Interviewer: The target is a universal stress protein from Halobacteria, possibly just one domain of it: MTFLVPFDGSYLAEAALMRASEYGEALDEDVTALSVIPDDEAYATNVGWYEPGEPESFSVSYVAKRLREGVDDIAPGATFREERTDNGAPAAIAAQITDVADEIRPSVVFLGTDNVGEIAQPVTSVAGGVAANATYDVHIVRYYTPPSISDIQLTEGAYDHS

The starting nanobody, numbered sequentially like the target, is: QVQLQESGGGLVQPGGSLRLSCAASGDTSSIRRVGWYRQAPGHQRELVAVKSKHIYTRYTESVKGRFTISRDNARKMVYLQMNSLKPEDTAVYYCNADVMYIVGGRTELYDYWGQGTQVTVSS

Designer: Every structure and every effect on binding here is a computational prediction, not a measurement.

Interviewer: What does the nanobody mutant I55K+T107W+L109S do?

Designer: Predicted binding is sharply reduced, and no reliable pose emerges. In the starting binder, I55 in CDR2 nestles against target W49, V63, R66 and L67. In CDR3, T107 hydrogen-bonds to target E22, and L109 lies against target Y144 and T145. A charged lysine may suit the largely greasy I55 site poorly, but any of the swaps could be responsible.

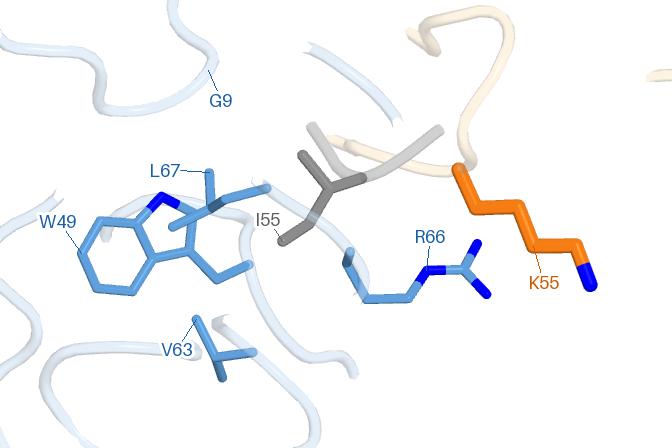
I55K is shown near target W49, V63, R66 and L67, with the old side chain gray, the new one orange and target residues blue. These views use one predicted model apiece and draw its polar contacts as dashes; some don't hold up in repeat predictions, and the text doesn't count them.

Interviewer: How about R33I+L109A?

Designer: It outperforms the start in silico and becomes the best design so far. In CDR1, isoleucine keeps position 33 against target Y11 but gives up the salt bridge to target E14. The smaller A109 now meets target Y11 and Y143. The pose shifts, with binder H54, I55 and R58 gaining hydrogen bonds while R32 loses one. Less bulk may let the loops settle differently, though neither swap can take sole credit.

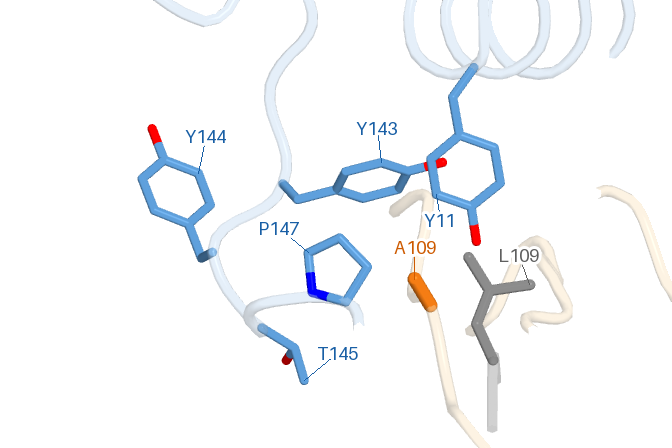
L109A is shown with target Y11, Y143, Y144 and T145.

Interviewer: What follows from I33T+A109D at those same positions?

Designer: A large predicted loss, with no dependable placement of the binder. I33 and A109 both touch target Y11, and A109 also touches Y143. Polar and charged groups are costly to bury, so they plausibly fit badly against these aromatic rings.

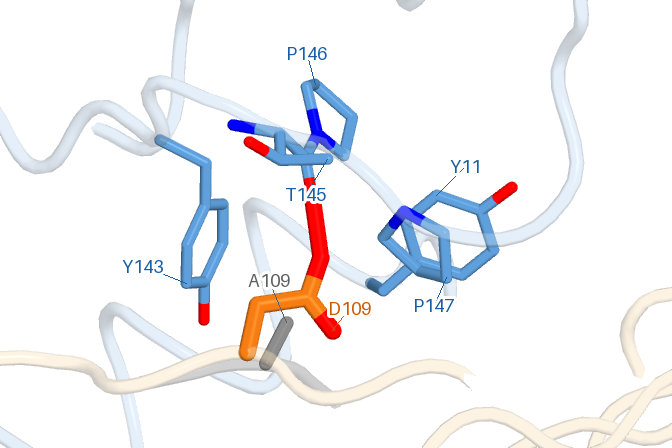
A109D is shown with target Y11 and Y143.

Interviewer: And R32L+Y56L+D98W?

Designer: That ranks far lower, and its pose is uncertain. Binder R32 in CDR1 forms salt bridges with target E14 and D73, which leucine cannot do. Y56 in CDR2 covers target G9, S10, G48 and W49, while D98 in CDR3 lies beside target Y11 and I149. Lost charge pairing or crowding by tryptophan could each explain the result.

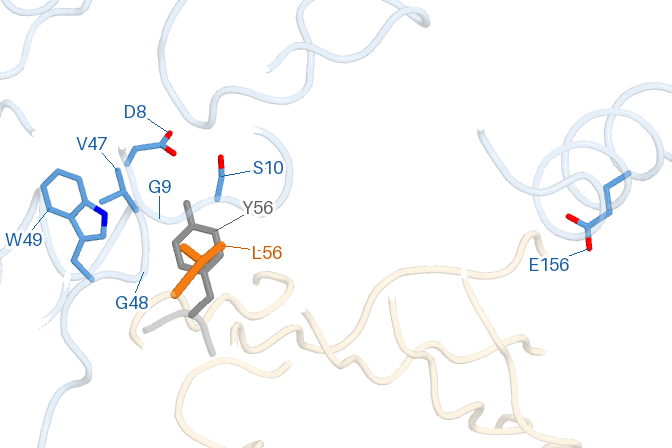
Y56L is shown with target G9, S10, G48 and W49.

Interviewer: What happens with Y56N+T107D?

Designer: It scores far below the best design so far, without a trustworthy pose. Binder Y56 offers the target loops a broad ring and a hydrogen bond to the A158 backbone, while T107 touches target A15 and hydrogen-bonds to R19. Asparagine offers less surface, and aspartate puts charge beside a nonpolar patch. Either might hurt.

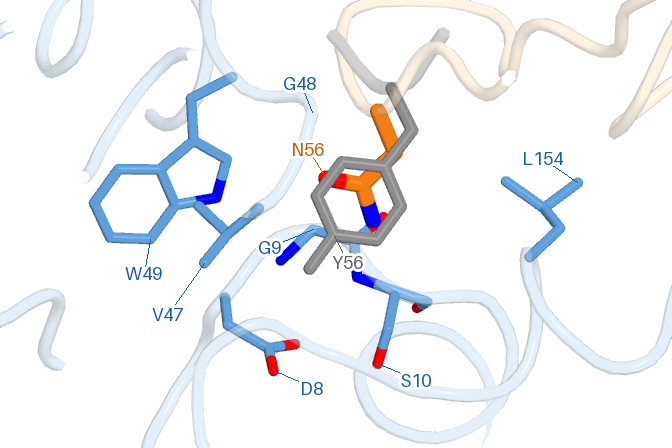
Y56N is shown with target G9, S10, G48 and W49.

Interviewer: Where does Y59F+T107L land?

Designer: Predicted binding is essentially unchanged, so it is not kept. Y59 in CDR2 only grazes target E51, and phenylalanine finds no stable partner. L107 trades the hydrogen bond to target R19 for nonpolar contact with A15, M18 and Y143. Elsewhere, binder I33 reaches target L154 and A109 leaves Y11. Position 107 appears to tolerate a hydrophobic residue.

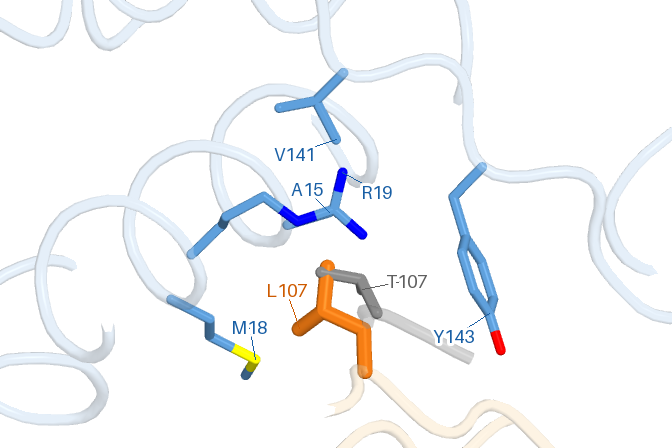
T107L is shown with target A15, M18, R19 and Y143.

Interviewer: What about R58H+Y59L, both in CDR2?

Designer: This mutant underperforms badly in silico. Binder R58 hydrogen-bonds to the backbone of target Q153 and E156, and neither new residue holds a lasting contact. Histidine probably lacks the reach, although removing the ring at 59 could also disturb the loop.

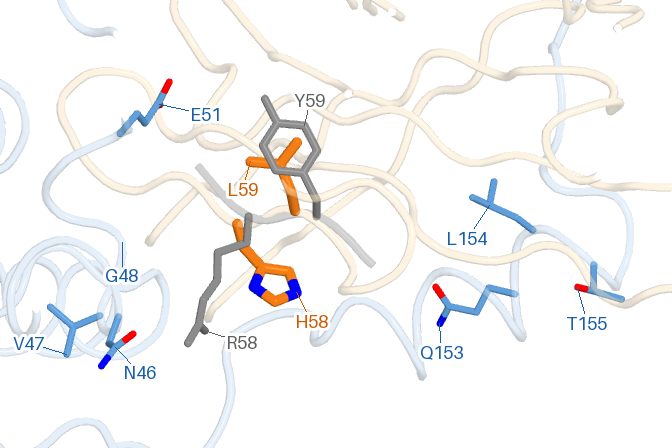
R58H and Y59L are shown with target V47, E51 and Q153.

Interviewer: How does R58K+I102N+G105A compare?

Designer: It ranks about level and is not carried forward. K58 replaces arginine's hydrogen bonds with contact against target V47 and L154. In CDR3, N102 keeps target E22 but loses M18, and A105 loses glycine's backbone hydrogen bond to target R19. Those bonds seem dispensable here, perhaps because lysine is still long enough to reach the target.

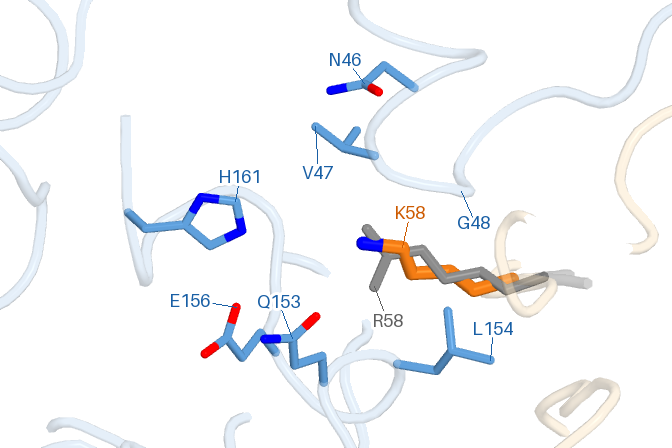
R58K is shown with target V47, Q153, L154 and E156.

Interviewer: What is the call on I102L+T107I?

Designer: Predicted binding is improved, making this the best design so far. Binder I107 rests against target A15, M18, R19 and Y143, a wider patch than threonine covers. L102 actually loses target M18 and only brushes E22. The contacts point to 107, where isoleucine keeps threonine's branching and adds nonpolar surface, but the swaps are not separated.

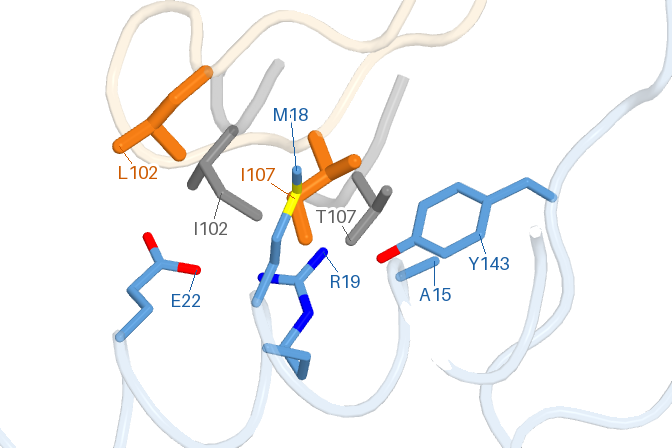
T107I and I102L are shown with target A15, M18, R19, E22 and Y143.

Interviewer: What do you see for R32Y+H54E+Y56L?

Designer: A steep predicted loss, and no credible pose. Tyrosine cannot replace binder R32's salt bridges. H54 in CDR2 sits by target E69, G70 and D73 and hydrogen-bonds to D73, so glutamate there would likely be repelled. Y56, now touching target V47 and G48, changes too, so its part is unclear.

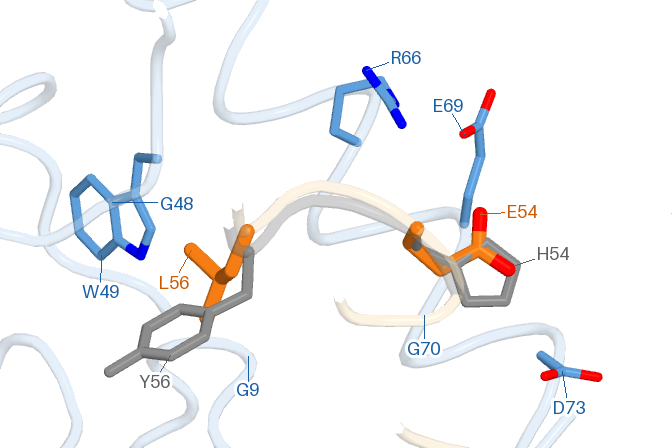
Y56L and H54E are laid onto the earlier design's pose, with target G48, W49, E69, G70 and D73.

Interviewer: And T57A+L102M?

Designer: It scores about the same, so neither swap stays. In CDR2, A57 loses threonine's hydrogen bond to target E51 but keeps the backbone-to-backbone bond with G48, which needs no particular side chain. M102 spreads over target M18, R19 and E22. The changes may cancel, or both may matter little.

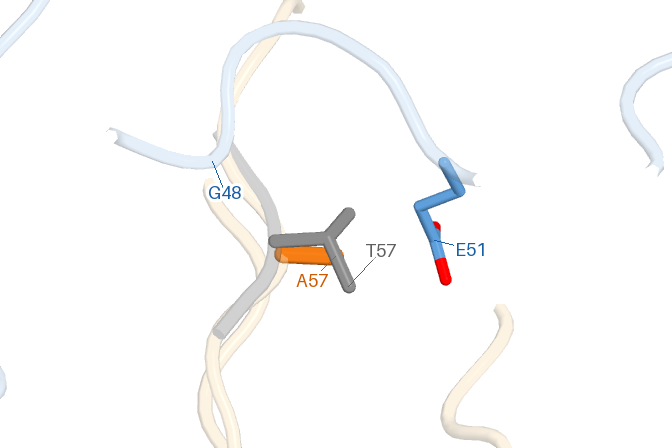
T57A is shown with target G48 and E51.

Interviewer: What comes of Y56L+R58P+Y59R?

Designer: It falls far below the best design so far in silico, with no well-defined pose. Binder R58 hydrogen-bonds to the backbone of target V47 and E156, and Y59 to target E51. Proline cannot donate such bonds and may distort the stretch that pairs with target G48, though the other swaps could contribute.

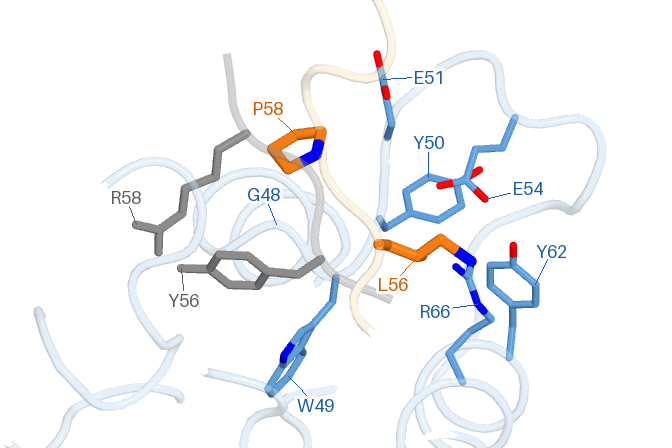
Y56L and R58P are shown with target G48, W49 and E51.

Interviewer: How does R32K+I107G fare?

Designer: Predicted binding is greatly reduced, and the binder cannot be placed with confidence. Lysine keeps the charge at 32 but lacks arginine's broad, forked tip, which may be needed to span target E14 and D73. Glycine at 107 removes the side chain covering target A15, M18 and Y143 and may loosen CDR3.

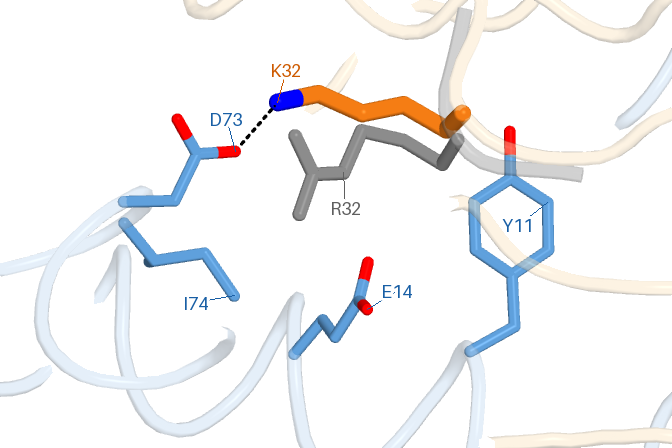
R32K is shown with target Y11, E14, D73 and I74.

Interviewer: What about I33R+Y56L+R106I?

Designer: This is a predicted gain, and it becomes the best design so far. The restored R33 still touches target Y11. L56 moves from tyrosine's V47 and G48 site to target G9, S10 and G48. In CDR3, I106 skims target R19 and Y144, where arginine skimmed E22. As the pose shifts, binder I107 and A109 gain backbone-to-backbone hydrogen bonds with target Y144, and Y110 meets P146. That strand-like pairing may explain the gain, though I can't assign it to one swap. Y56L also appears in earlier mutants that rank far lower, so its companions evidently matter.

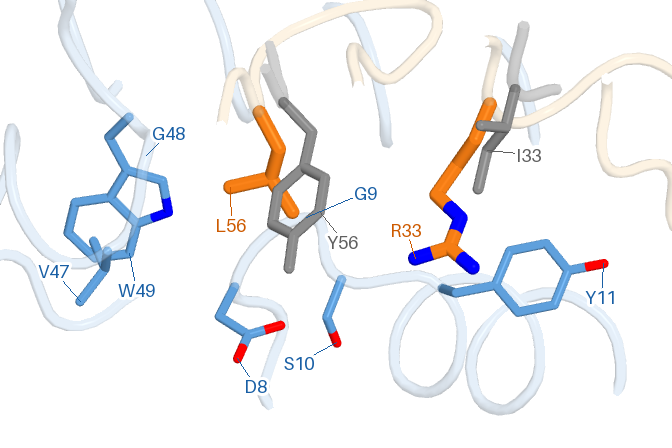
Y56L and I33R are shown with target G9, S10, Y11, V47 and G48.

Interviewer: What does R32H+A109W do?

Designer: It ranks much lower. H32 manages a hydrogen bond to target E14, but arginine's salt bridges are gone. W109 touches target Y11 and L12, losing Y143 and the backbone pairing with Y144. The pose shifts, and binder L56 comes away from target G9 and S10. Tryptophan may be too big for this spot, while histidine likely weakens the hold on the acidic patch.

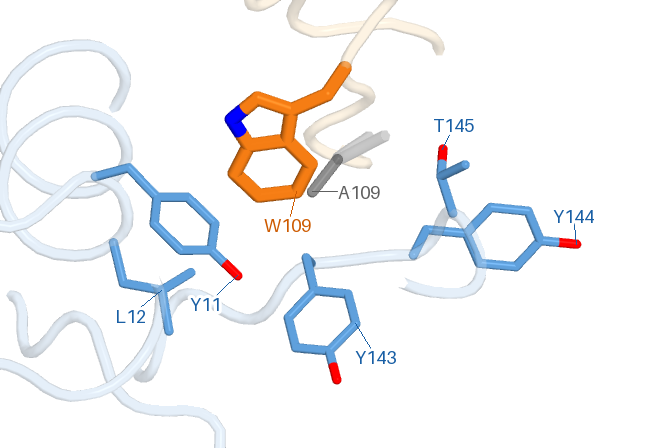
A109W is shown with target Y11, L12, Y143 and Y144.

Interviewer: And L56F+M100L?

Designer: It underperforms in silico and is not kept. F56 only grazes target V47, G48 and E156, leaving leucine's place over G9 and S10. In CDR3, M100 lies across target Y11, E14, A15 and M18, and leucine there loses E14. The pose moves, and a new backbone hydrogen bond from binder I55 to target R66 apparently fails to compensate.

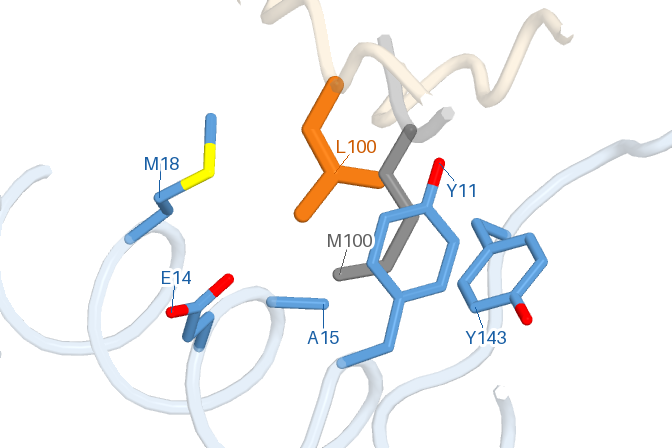
M100L is shown with target Y11, E14, A15 and M18.

Interviewer: How about R33I+M100L?

Designer: Predicted binding is reduced. I33 still touches target Y11, but L100 keeps only Y11 and M18. The pose shifts, and binder V99, G105 and I107 lose backbone hydrogen bonds to target Y11, R19 and Y144, respectively. Both M100L mutants rank lower, suggesting that flexible, unbranched methionine follows this helix better, although that swap never appears alone.

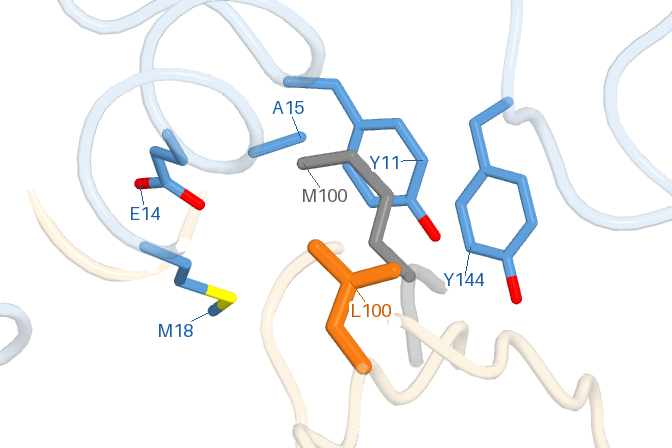
M100L is shown with target Y11, E14, A15, M18 and Y144.

Interviewer: Which design comes out best overall?

Designer: The one from the I33R+Y56L+R106I step. It carries Y56L+I102L+R106I+T107I+L109A relative to the start, with position 33 back to arginine. It ranks far above the start in silico, and its predicted interface is moderately confident.

Its sequence is: QVQLQESGGGLVQPGGSLRLSCAASGDTSSIRRVGWYRQAPGHQRELVAVKSKHILTRYTESVKGRFTISRDNARKMVYLQMNSLKPEDTAVYYCNADVMYLVGGIIEAYDYWGQGTQVTVSS

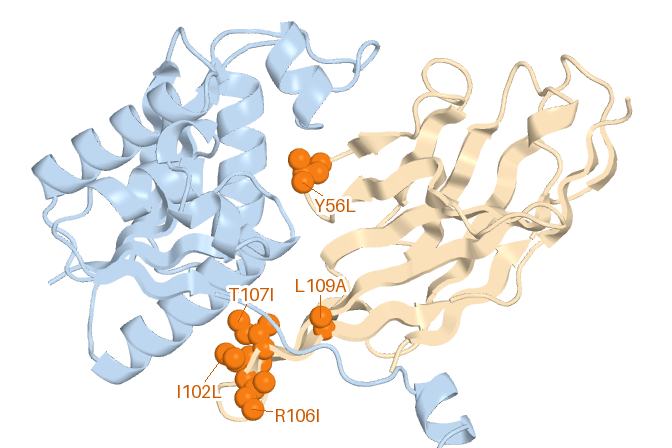
The whole final complex is shown with the target pale blue, the binder pale orange and the side chains that differ from the start as orange spheres.

Interviewer: So what does this target want from a binder?

Designer: The predictions favor positive and hydrogen-bonding residues at its acidic patch: binder R32 spanning target E14 and D73, with K53 and H54 also engaging D73. Along CDR2, they favor hydrophobic I55 against target W49 and L67, leucine at 56 over G9 and S10 in the final pose, a backbone at 57 that pairs with G48, and a long basic residue at 58. In CDR3, they favor methionine at 100 across target Y11 and M18, isoleucine at 107 by A15 and Y143, and a small alanine at 109, with the backbone paired to Y144. Position 102 looks tolerant.

They lean against replacing R32, putting charge at 55 or acid at 54, using histidine or proline at 58, or using leucine at 100. The same goes for glycine, aspartate or tryptophan at 107, and polar residues or tryptophan at 109. Every mutant combines swaps, so each of these preferences is an inference.